# Shaping a minibinder for an OmpR/PhoB-type domain

The target is an OmpR/PhoB-type domain-containing protein. Its site combines a strand near the start of the chain with a neighboring surface of helices and loops.

Target sequence: MPVRYLRVHSKHTVIPDDASRPAAKRQPIPDPPAKGVHVDGEQRIAWVAGRRLTLTFLEFELLAYLVAHPRRVHTRAQLMAAVWGQPPVGDIRTVDVHVARLRRKLGPDHRATIATVRQVGYTFDPRLAKS

Starting minibinder, 82 residues: QQEYEDAGVILRLRLDGDILYVEIEADGKIYYATINLNDEYFSKEYSDGNVDVDFLKDGNELVIYVIDLKNRVLVEFTLEWQ

Co-folded model of the target and the binder:
């Protein structure tokens, strides 16, 4: 069907200074653990089973938040607030898309570590990795 | 072509039939998506270390997240159509 109207809205939030500042040049990067999902918040590096992940800023923030709170269940609204800002900037379905992208990037042996809790949200459980 | 701006990020749109051409300008760089509005879902992302752009379509809604780390902003554009 032809488009009858197109509506555009925008809003923005400020990213705090510490969220955007990598420290990579100041410290040598240690060898990553050979197993599991690991995040270095200062270097902004994420690893899965020794493989460095290539993540967008928001994918990194979401993964870092989940890994820092293992086995804690987060609602989509809580994840929106923690990762996308206060108040939440976007549609809560954005969390679902970013979780799907993270699961794909973690690979088949580790995607289960980000688990869906039906009708509640998501949790990170490192015990659910396949290896 | 229509143009919108928020926090130094520019959104440009051009609709040709059912095809929406989208440009995001941030940090002097242009990021684009070509979106068939008849598709139920579309997703595209860019990351170059200073700017992230996420195009996320579900049905008749497109959300675009722009992270500009130089200016320290997260910008959200929400587009809806019928």
């Amino acid at each position: 069907m032809p488009v009858r109207y197109l509506r555009v809205h925008s809003k923005h939030t400020v990213i705090p200074d510490d969220a955007s500042r990598p420290a990579a040049k100041r410290q040598p990067i240690p060898d990553p653990p050979a197993k599991g999902v690991h995040v270095d918040g200062e270097q902004r590096i994420a690893w899965v089973a020794g493989r460095r992940l290539t993540l967008t800023f928001l994918e990194f923030e979401l993964l870092a938040y989940l890994v820092a709170h293992p086995r804690r269940v987060h609602t989509r609204a809580q994840l929106m607030a923690a990762v996308w800002g206060q108040p939440p900037v976007g549609d809560i379905r954005t969390v679902d898309v970013h979780v799907a992208r993270l699961r794909r990037k973690l690979g088949p042996d580790h995607r289960a570590t980000i688990a869906t809790v039906r009708q509640v949200g998501y949790t990170f459980d490192p015990r659910l990795a396949k290896s | 072509q229509q143009e919108y701006e928020d926090a130094g990020v520019i959104l440009r749109l051009r609709l040709d039939g059912d095809i929406l051409y989208v440009e995001i300008e941030a940090d002097g760089k242009i990021y684009y998506a070509t979106i068939n509005l008849n598709d139920e879902y579309f997703s595209k992302e860019y990351s170059d270390g200073n700017v992230d752009v996420d195009f996320l379509k579900d049905g008749n809604e497109l959300v675009i997240y722009v992270i500009d780390l130089k200016n320290r902003v997260l910008v959200e554009f929400t587009l809806e159509w019928q």

All structures and binding effects here are computed rather than measured. Each step makes substitutions in the template, meaning the best binder so far.

## D54E and E76Q

Q: Are D54E and E76Q bad news for binding?

A: No, predicted binding rises, and both join the template. Binder Glu54 keeps aspartate's salt bridge to target Arg101 and, being longer, also hydrogen-bonds to target Thr56 and His98. Binder Gln76 keeps its backbone pairing with target Lys11 but trades contacts with Val89 and Gly90 for a hydrogen bond to Gln86. This step cannot divide the credit.

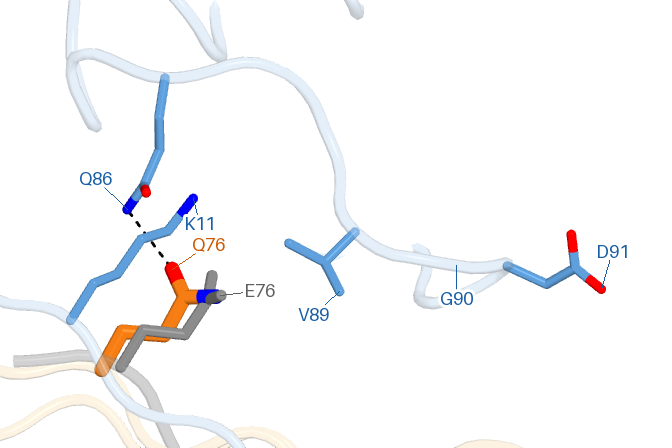
E76Q, with the old side chain gray, the new one orange, and target Lys11, Gln86, Val89, Gly90 and Asp91 blue. Here and below, any dashes link polar atoms that lie close in one sampled model; the text follows the consensus of the predictions, so the two can differ.

## L56H and E80R

Q: How does L56H with E80R compare with the template?

A: It falls short in predicted affinity. Binder His56 packs against target Val97 and Arg101, where leucine met Thr94 and Val97. Binder Arg80 exchanges a salt bridge with target Arg7 for one with Asp91, but approaches the positive Arg93. Poorer nonpolar packing or charge repulsion could be responsible.

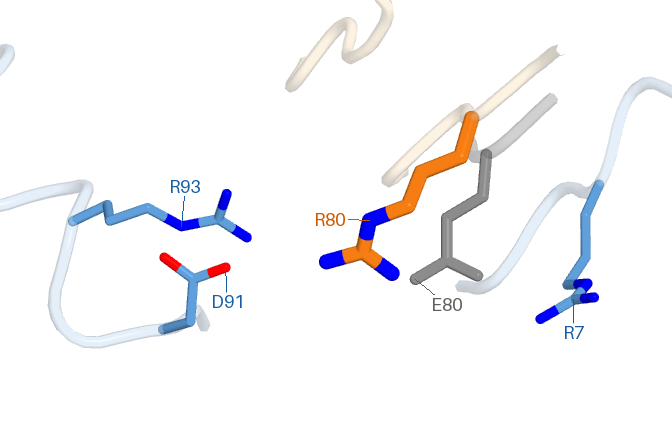
E80R with target Arg7, Asp91 and Arg93.

## S43E, L69Y and Q76E

Q: Do S43E, L69Y and Q76E help or hurt?

A: They hurt predicted binding badly. In the template, binder Ser43 hydrogen-bonds to target Arg101, binder Leu69 rests on target Phe57, and binder Gln76 contacts target Lys11 and Gln86. The variant cannot be placed reliably, so the cause stays open.

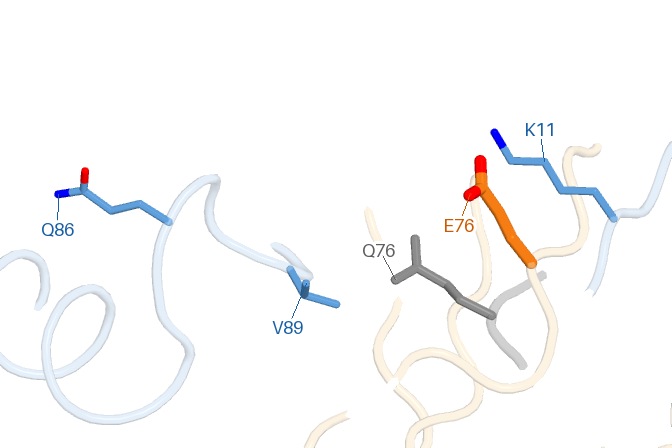
Q76E with target Lys11, Gln86 and Val89.

## D58F

Q: Is D58F an upgrade?

A: Yes, a predicted upgrade, and it is carried forward. Binder Asp58 only grazes the target, whereas Phe58 lies against target Asp91, Arg93 and Val97. The ring probably fills open space, covering the valine and the nonpolar stem of the arginine.

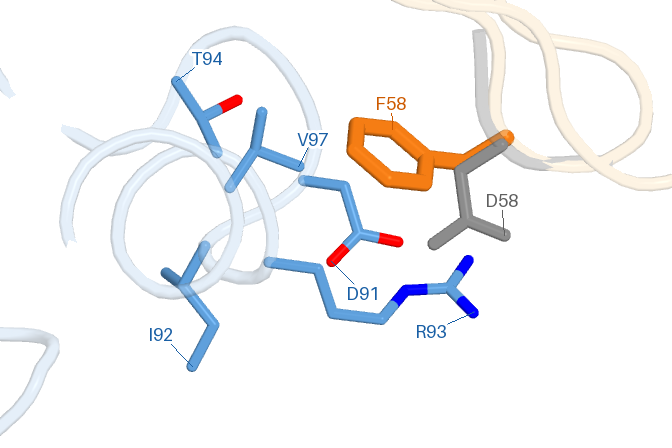
D58F with target Asp91, Arg93, Thr94 and Val97.

## A7L and F58Y

Q: Rate A7L with F58Y: helps, hurts, or neutral?

A: It hurts modelled binding. Binder Leu7 meets target His12 as alanine does, while binder Tyr58 keeps target Arg93 and Val97 but loses Asp91. Binder Asp6 also loses its hydrogen bond to the backbone of target Lys11. Either substitution could be at fault.

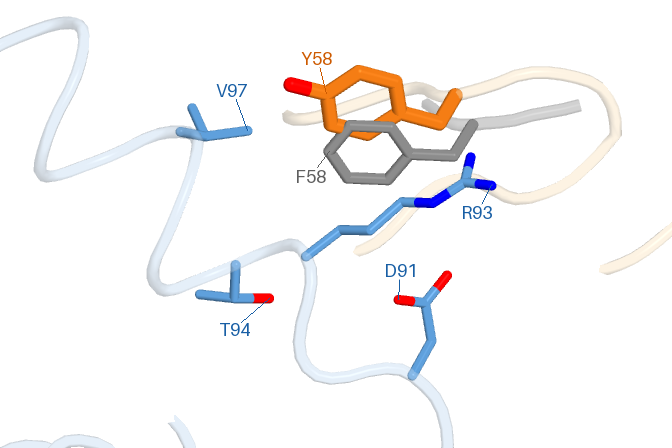
F58Y with target Asp91, Arg93, Thr94 and Val97.

## L37M and L79M

Q: Do L37M and L79M disrupt association with the target?

A: No, predicted association is about the same, and the template stays. Binder position 37 remains peripheral, and binder Met79 takes over leucine's contact with target Val8. Small gains and losses around target Val3 and Arg4 appear to matter little overall.

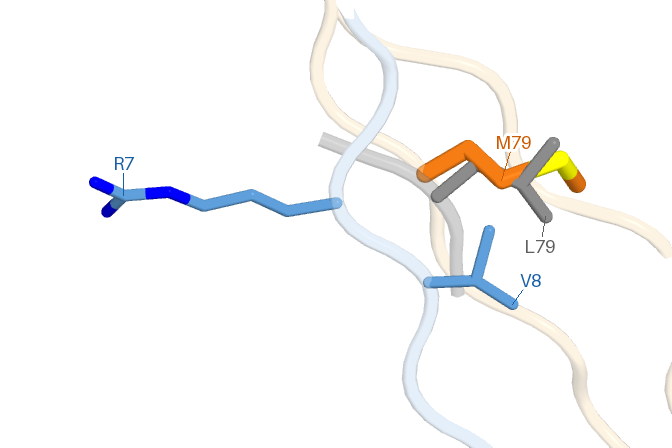
L79M with target Arg7 and Val8.

## I67T, Q76E and T78W

Q: Are I67T, Q76E and T78W bad news for binding?

A: No, the prediction is roughly neutral, and none is kept. Binder Thr67 holds target Phe57 but loses Leu58. Binder Glu76 lets go of target Val89 while binder Trp78 picks it up, so the effects may cancel. Backbone pairing persists at both 76 and 78.

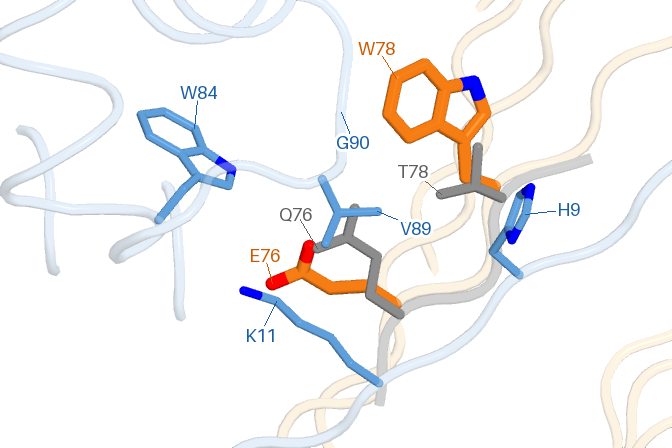
Q76E and T78W with target His9, Lys11, Trp84 and Val89.

## E54K and F58Y

Q: How does E54K with F58Y compare with the template in affinity?

A: It is predicted to fall far short. The binder shifts, and neither new residue holds a lasting contact. Binder Lys54 puts a positive charge where glutamate pairs with target Arg101, making repulsion a likely cause, though F58Y may contribute.

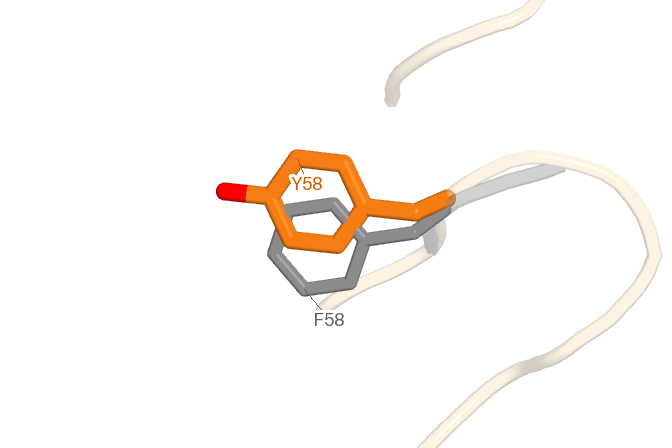
F58Y, with the old binder overlaid on the new pose and no target residue near enough to draw.

## F58T and L69F

Q: Do F58T and L69F help or hurt?

A: They hurt computed binding. Binder Thr58 merely brushes target Arg93, giving up the ring's packing. Binder Phe69 keeps target Phe57 and adds Ser20, which apparently does not compensate.

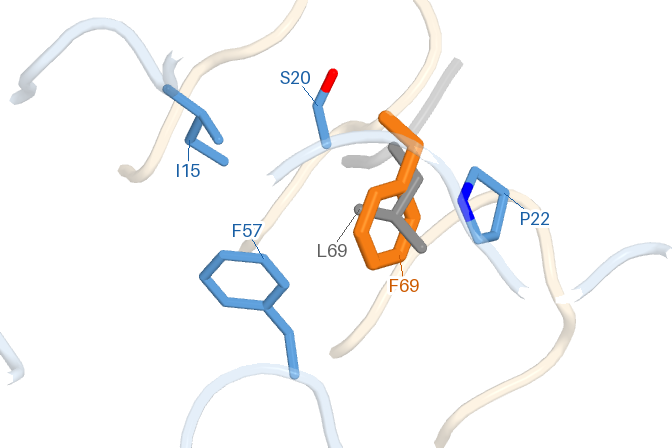
L69F with target Ile15, Ser20, Pro22 and Phe57.

## E54R and L56Y

Q: Is E54R with L56Y an upgrade?

A: No, a large predicted downgrade. The binder moves, losing Glu54's bonds to target Thr56, His98 and Arg101, and Leu56's packing against target Thr94 and Val97. Charge reversal is again suspect, and the bulky tyrosine may also fit poorly.

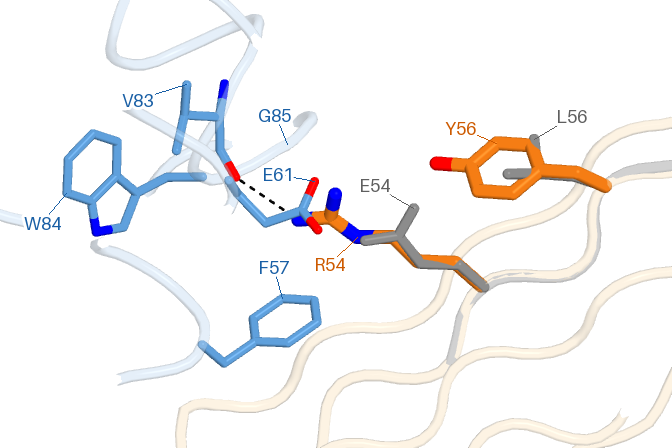
E54R and L56Y, with the old binder overlaid on the new pose, near target Phe57, Glu61 and Trp84.

## A7G

Q: Rate A7G: helps, hurts, or neutral?

A: It hurts predicted binding. Binder Ala7 sets its methyl group against target His12, which glycine hardly reaches. Lost packing or a more flexible loop could explain the decline.

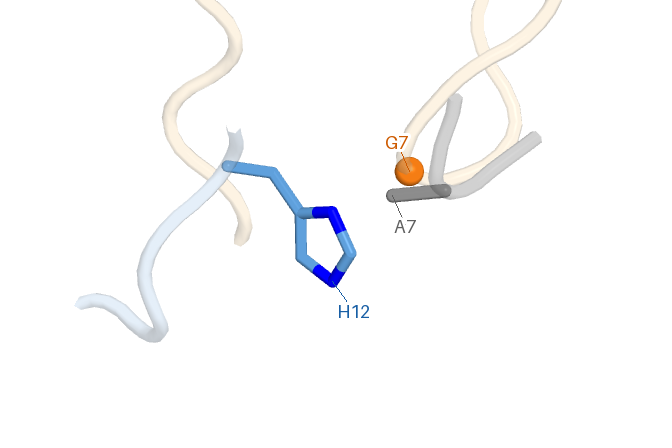
A7G with target His12.

## D52L, Q76R and F77R

Q: Do D52L, Q76R and F77R disrupt association?

A: Yes, predicted association is severely disrupted. In the template, binder Asp52 hydrogen-bonds to the backbone of target Phe57, which a leucine side chain cannot do. Binder Gln76 and Phe77 lie by target Lys11 and Ser10, where added positive charge may be unwelcome. No reliable pose emerges to test these ideas.

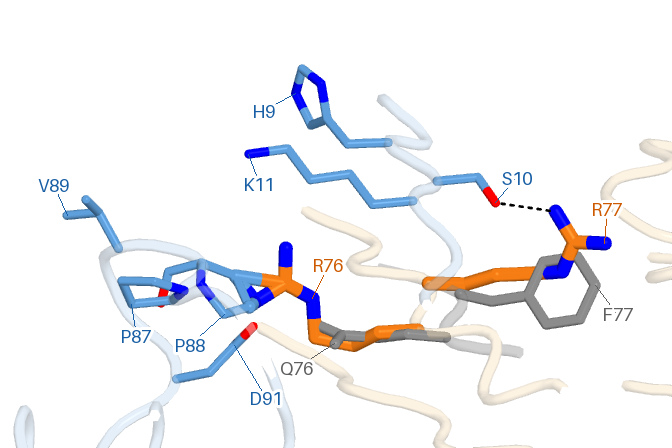
Q76R and F77R with target His9, Ser10, Lys11 and Val89.

## D52H and E80Y

Q: Are D52H and E80Y bad news for binding?

A: Yes, modelled binding suffers greatly. Binder His52 touches target Phe57 but loses aspartate's hydrogen bond to its backbone, along with the Thr56 contact. Binder Tyr80 keeps its backbone pairing with target Arg7. This points toward position 52 without isolating it.

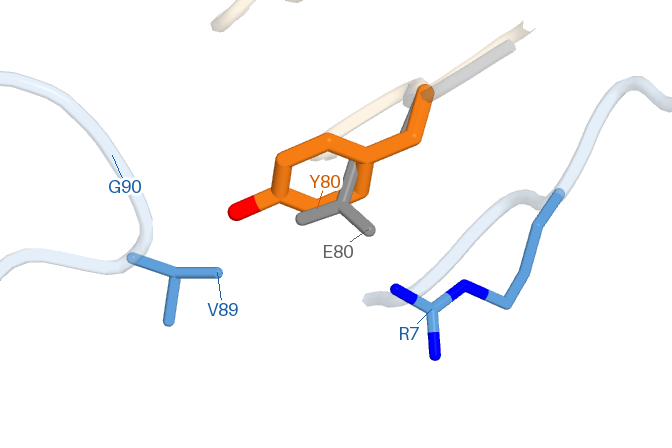
E80Y with target Arg7, Val89 and Gly90.

## E54D

Q: How does the E54D variant compare with the template?

A: It falls short in expected affinity. Binder Asp54 still reaches target His98 and Arg101 but loses the hydrogen bond to Thr56. Since the charge is unchanged, glutamate's extra reach appears to matter.

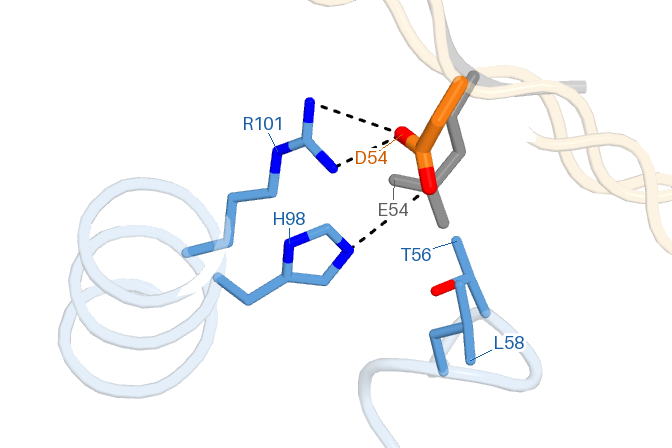
E54D with target Thr56, Leu58, His98 and Arg101.

## L13N, S47Q and L56I

Q: Do L13N, S47Q and L56I help or hurt?

A: They help predicted binding, and all enter the template. Binder Gln47 hydrogen-bonds to the backbone of target Leu55 and packs against Thr56, which serine only skims. Binder Ile56 keeps target Val97 but loses Thr94, and binder Asn13 stays marginal. The new hydrogen bond is a plausible source of the gain, though untested alone.

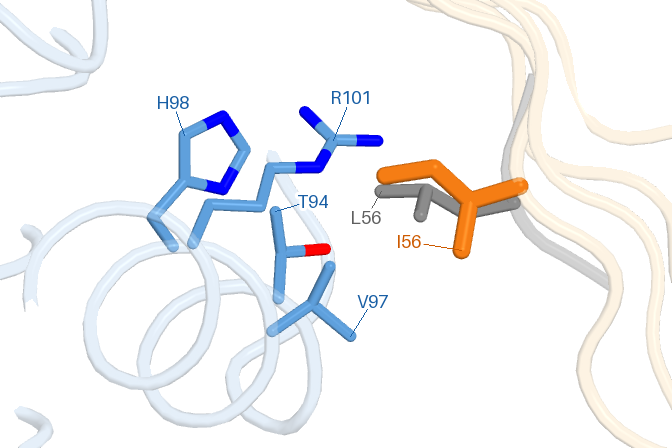
L56I with target Thr94, Val97, His98 and Arg101.

## R72Q and F77W

Q: Is R72Q with F77W an upgrade?

A: No, a steep predicted downgrade. Binder Arg72 hydrogen-bonds to the backbone of target Ile15 and Pro16 and lies against Asp17, whereas Gln72 scarcely meets them. Binder Trp77 keeps target Ser10 and adds Val8. Fraying at the end of the strand pairing may outweigh that addition.

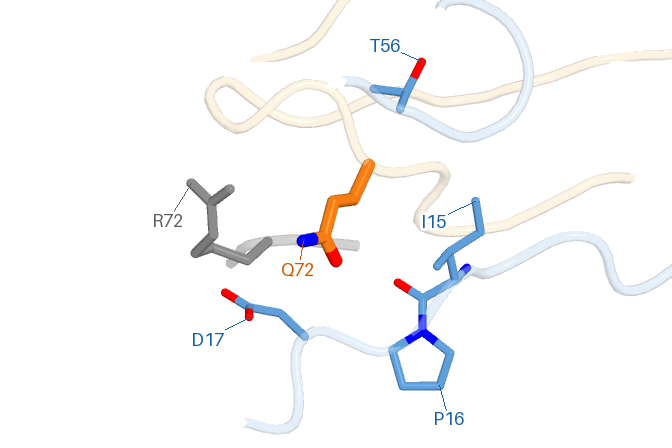
R72Q, with the old binder overlaid on the new pose, near target Ile15, Pro16 and Asp17.

## E54M and T78E

Q: Rate E54M with T78E: helps, hurts, or neutral?

A: It hurts computed binding sharply. Binder Glu78 keeps its backbone pairing with target His9, but binder Met54 finds no stable partner and the pose changes. Methionine cannot replace glutamate's salt bridge and hydrogen bonds, which is the likelier problem.

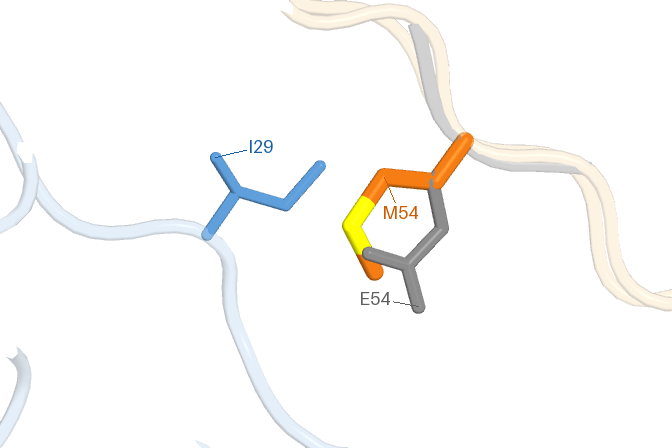
E54M, with the old binder overlaid on the new pose, near target Ile29.

## N13I and F58Y

Q: Do N13I and F58Y disrupt association?

A: Yes, predicted association weakens. Binder Ile13 gains packing against target Leu6, and binder Tyr58 retains target Arg93 and Val97. However, binder Glu61 loses its salt bridge to target Arg93, and binder Tyr65 loses target Gly90 and Asp91. The added hydroxyl may unsettle this patch, though N13I cannot be excluded.

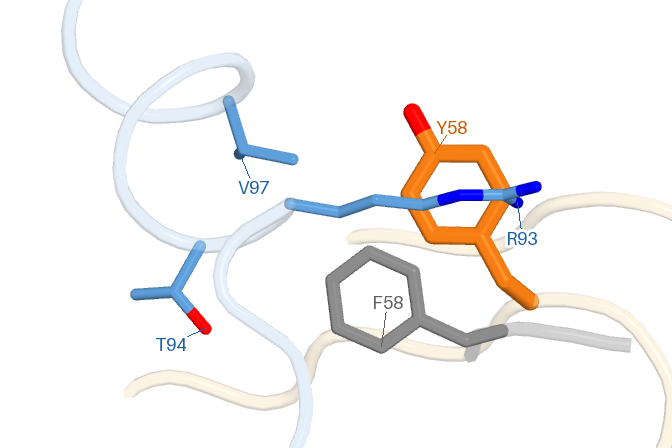
F58Y with target Arg93, Thr94 and Val97.

## A7G and V63I

Q: Are A7G and V63I bad news for binding?

A: No, predicted binding rises, and both are kept. Binder Gly7 again largely gives up target His12, and binder Ile63 only skims target Asp91 and Thr94. Nearby, binder Ile56 gains target Arg101 and binder Phe58 gains target Thr94. Since A7G alone hurts an earlier template, V63I may help by adjusting its neighbors, but its own contacts do not explain the result.

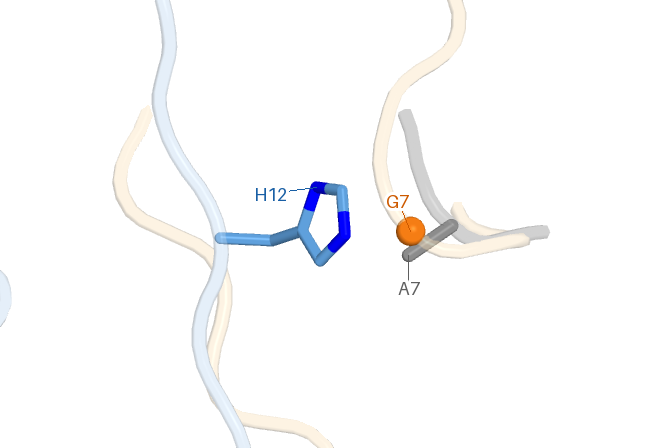
A7G with target His12.

## The resulting design

The best design carries A7G, L13N, S47Q, D54E, L56I, D58F, V63I and E76Q. It is predicted to bind far better than the start, with a confidently modelled interface.

Final sequence: QQEYEDGGVILRNRLDGDILYVEIEADGKIYYATINLNDEYFSKEYQDGNVDVEFIKFGNELIIYVIDLKNRVLVQFTLEWQ

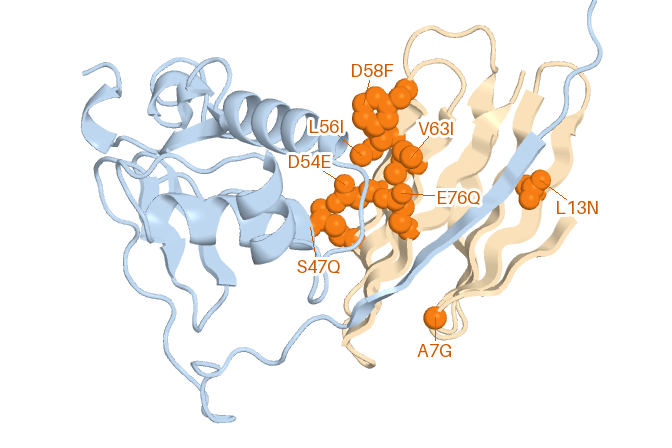
The final complex, with the target pale blue, the binder pale orange, and side chains that differ from the start as orange spheres.

## What this target wants

The predictions favor a binder strand, positions 72 to 82, that pairs backbone to backbone with the target from Ile15 to Tyr5. Binder Arg72 appears to secure one end, while positions 76, 78 and 79 tolerate some variation.

Against the helices, they favor glutamate at binder position 54, with the charge for target Arg101 and the reach for Thr56 and His98. Binder Asp52 and Gln47 add hydrogen bonds to the target's backbone. Nonpolar packing completes the face: phenylalanine at binder position 58 covers target Arg93 and Val97, leucine or isoleucine sits beside it at 56, and binder Tyr65, Ile67 and Leu69 together cover target Phe57, Leu58 and Trp84.

The predictions disfavor shortening binder Glu54. Variants with a positive or nonpolar residue there, or without binder Asp52 or Arg72, fare far worse, and those with tyrosine or threonine replacing binder Phe58 also decline. These substitutions look best avoided, although each is tested only alongside others.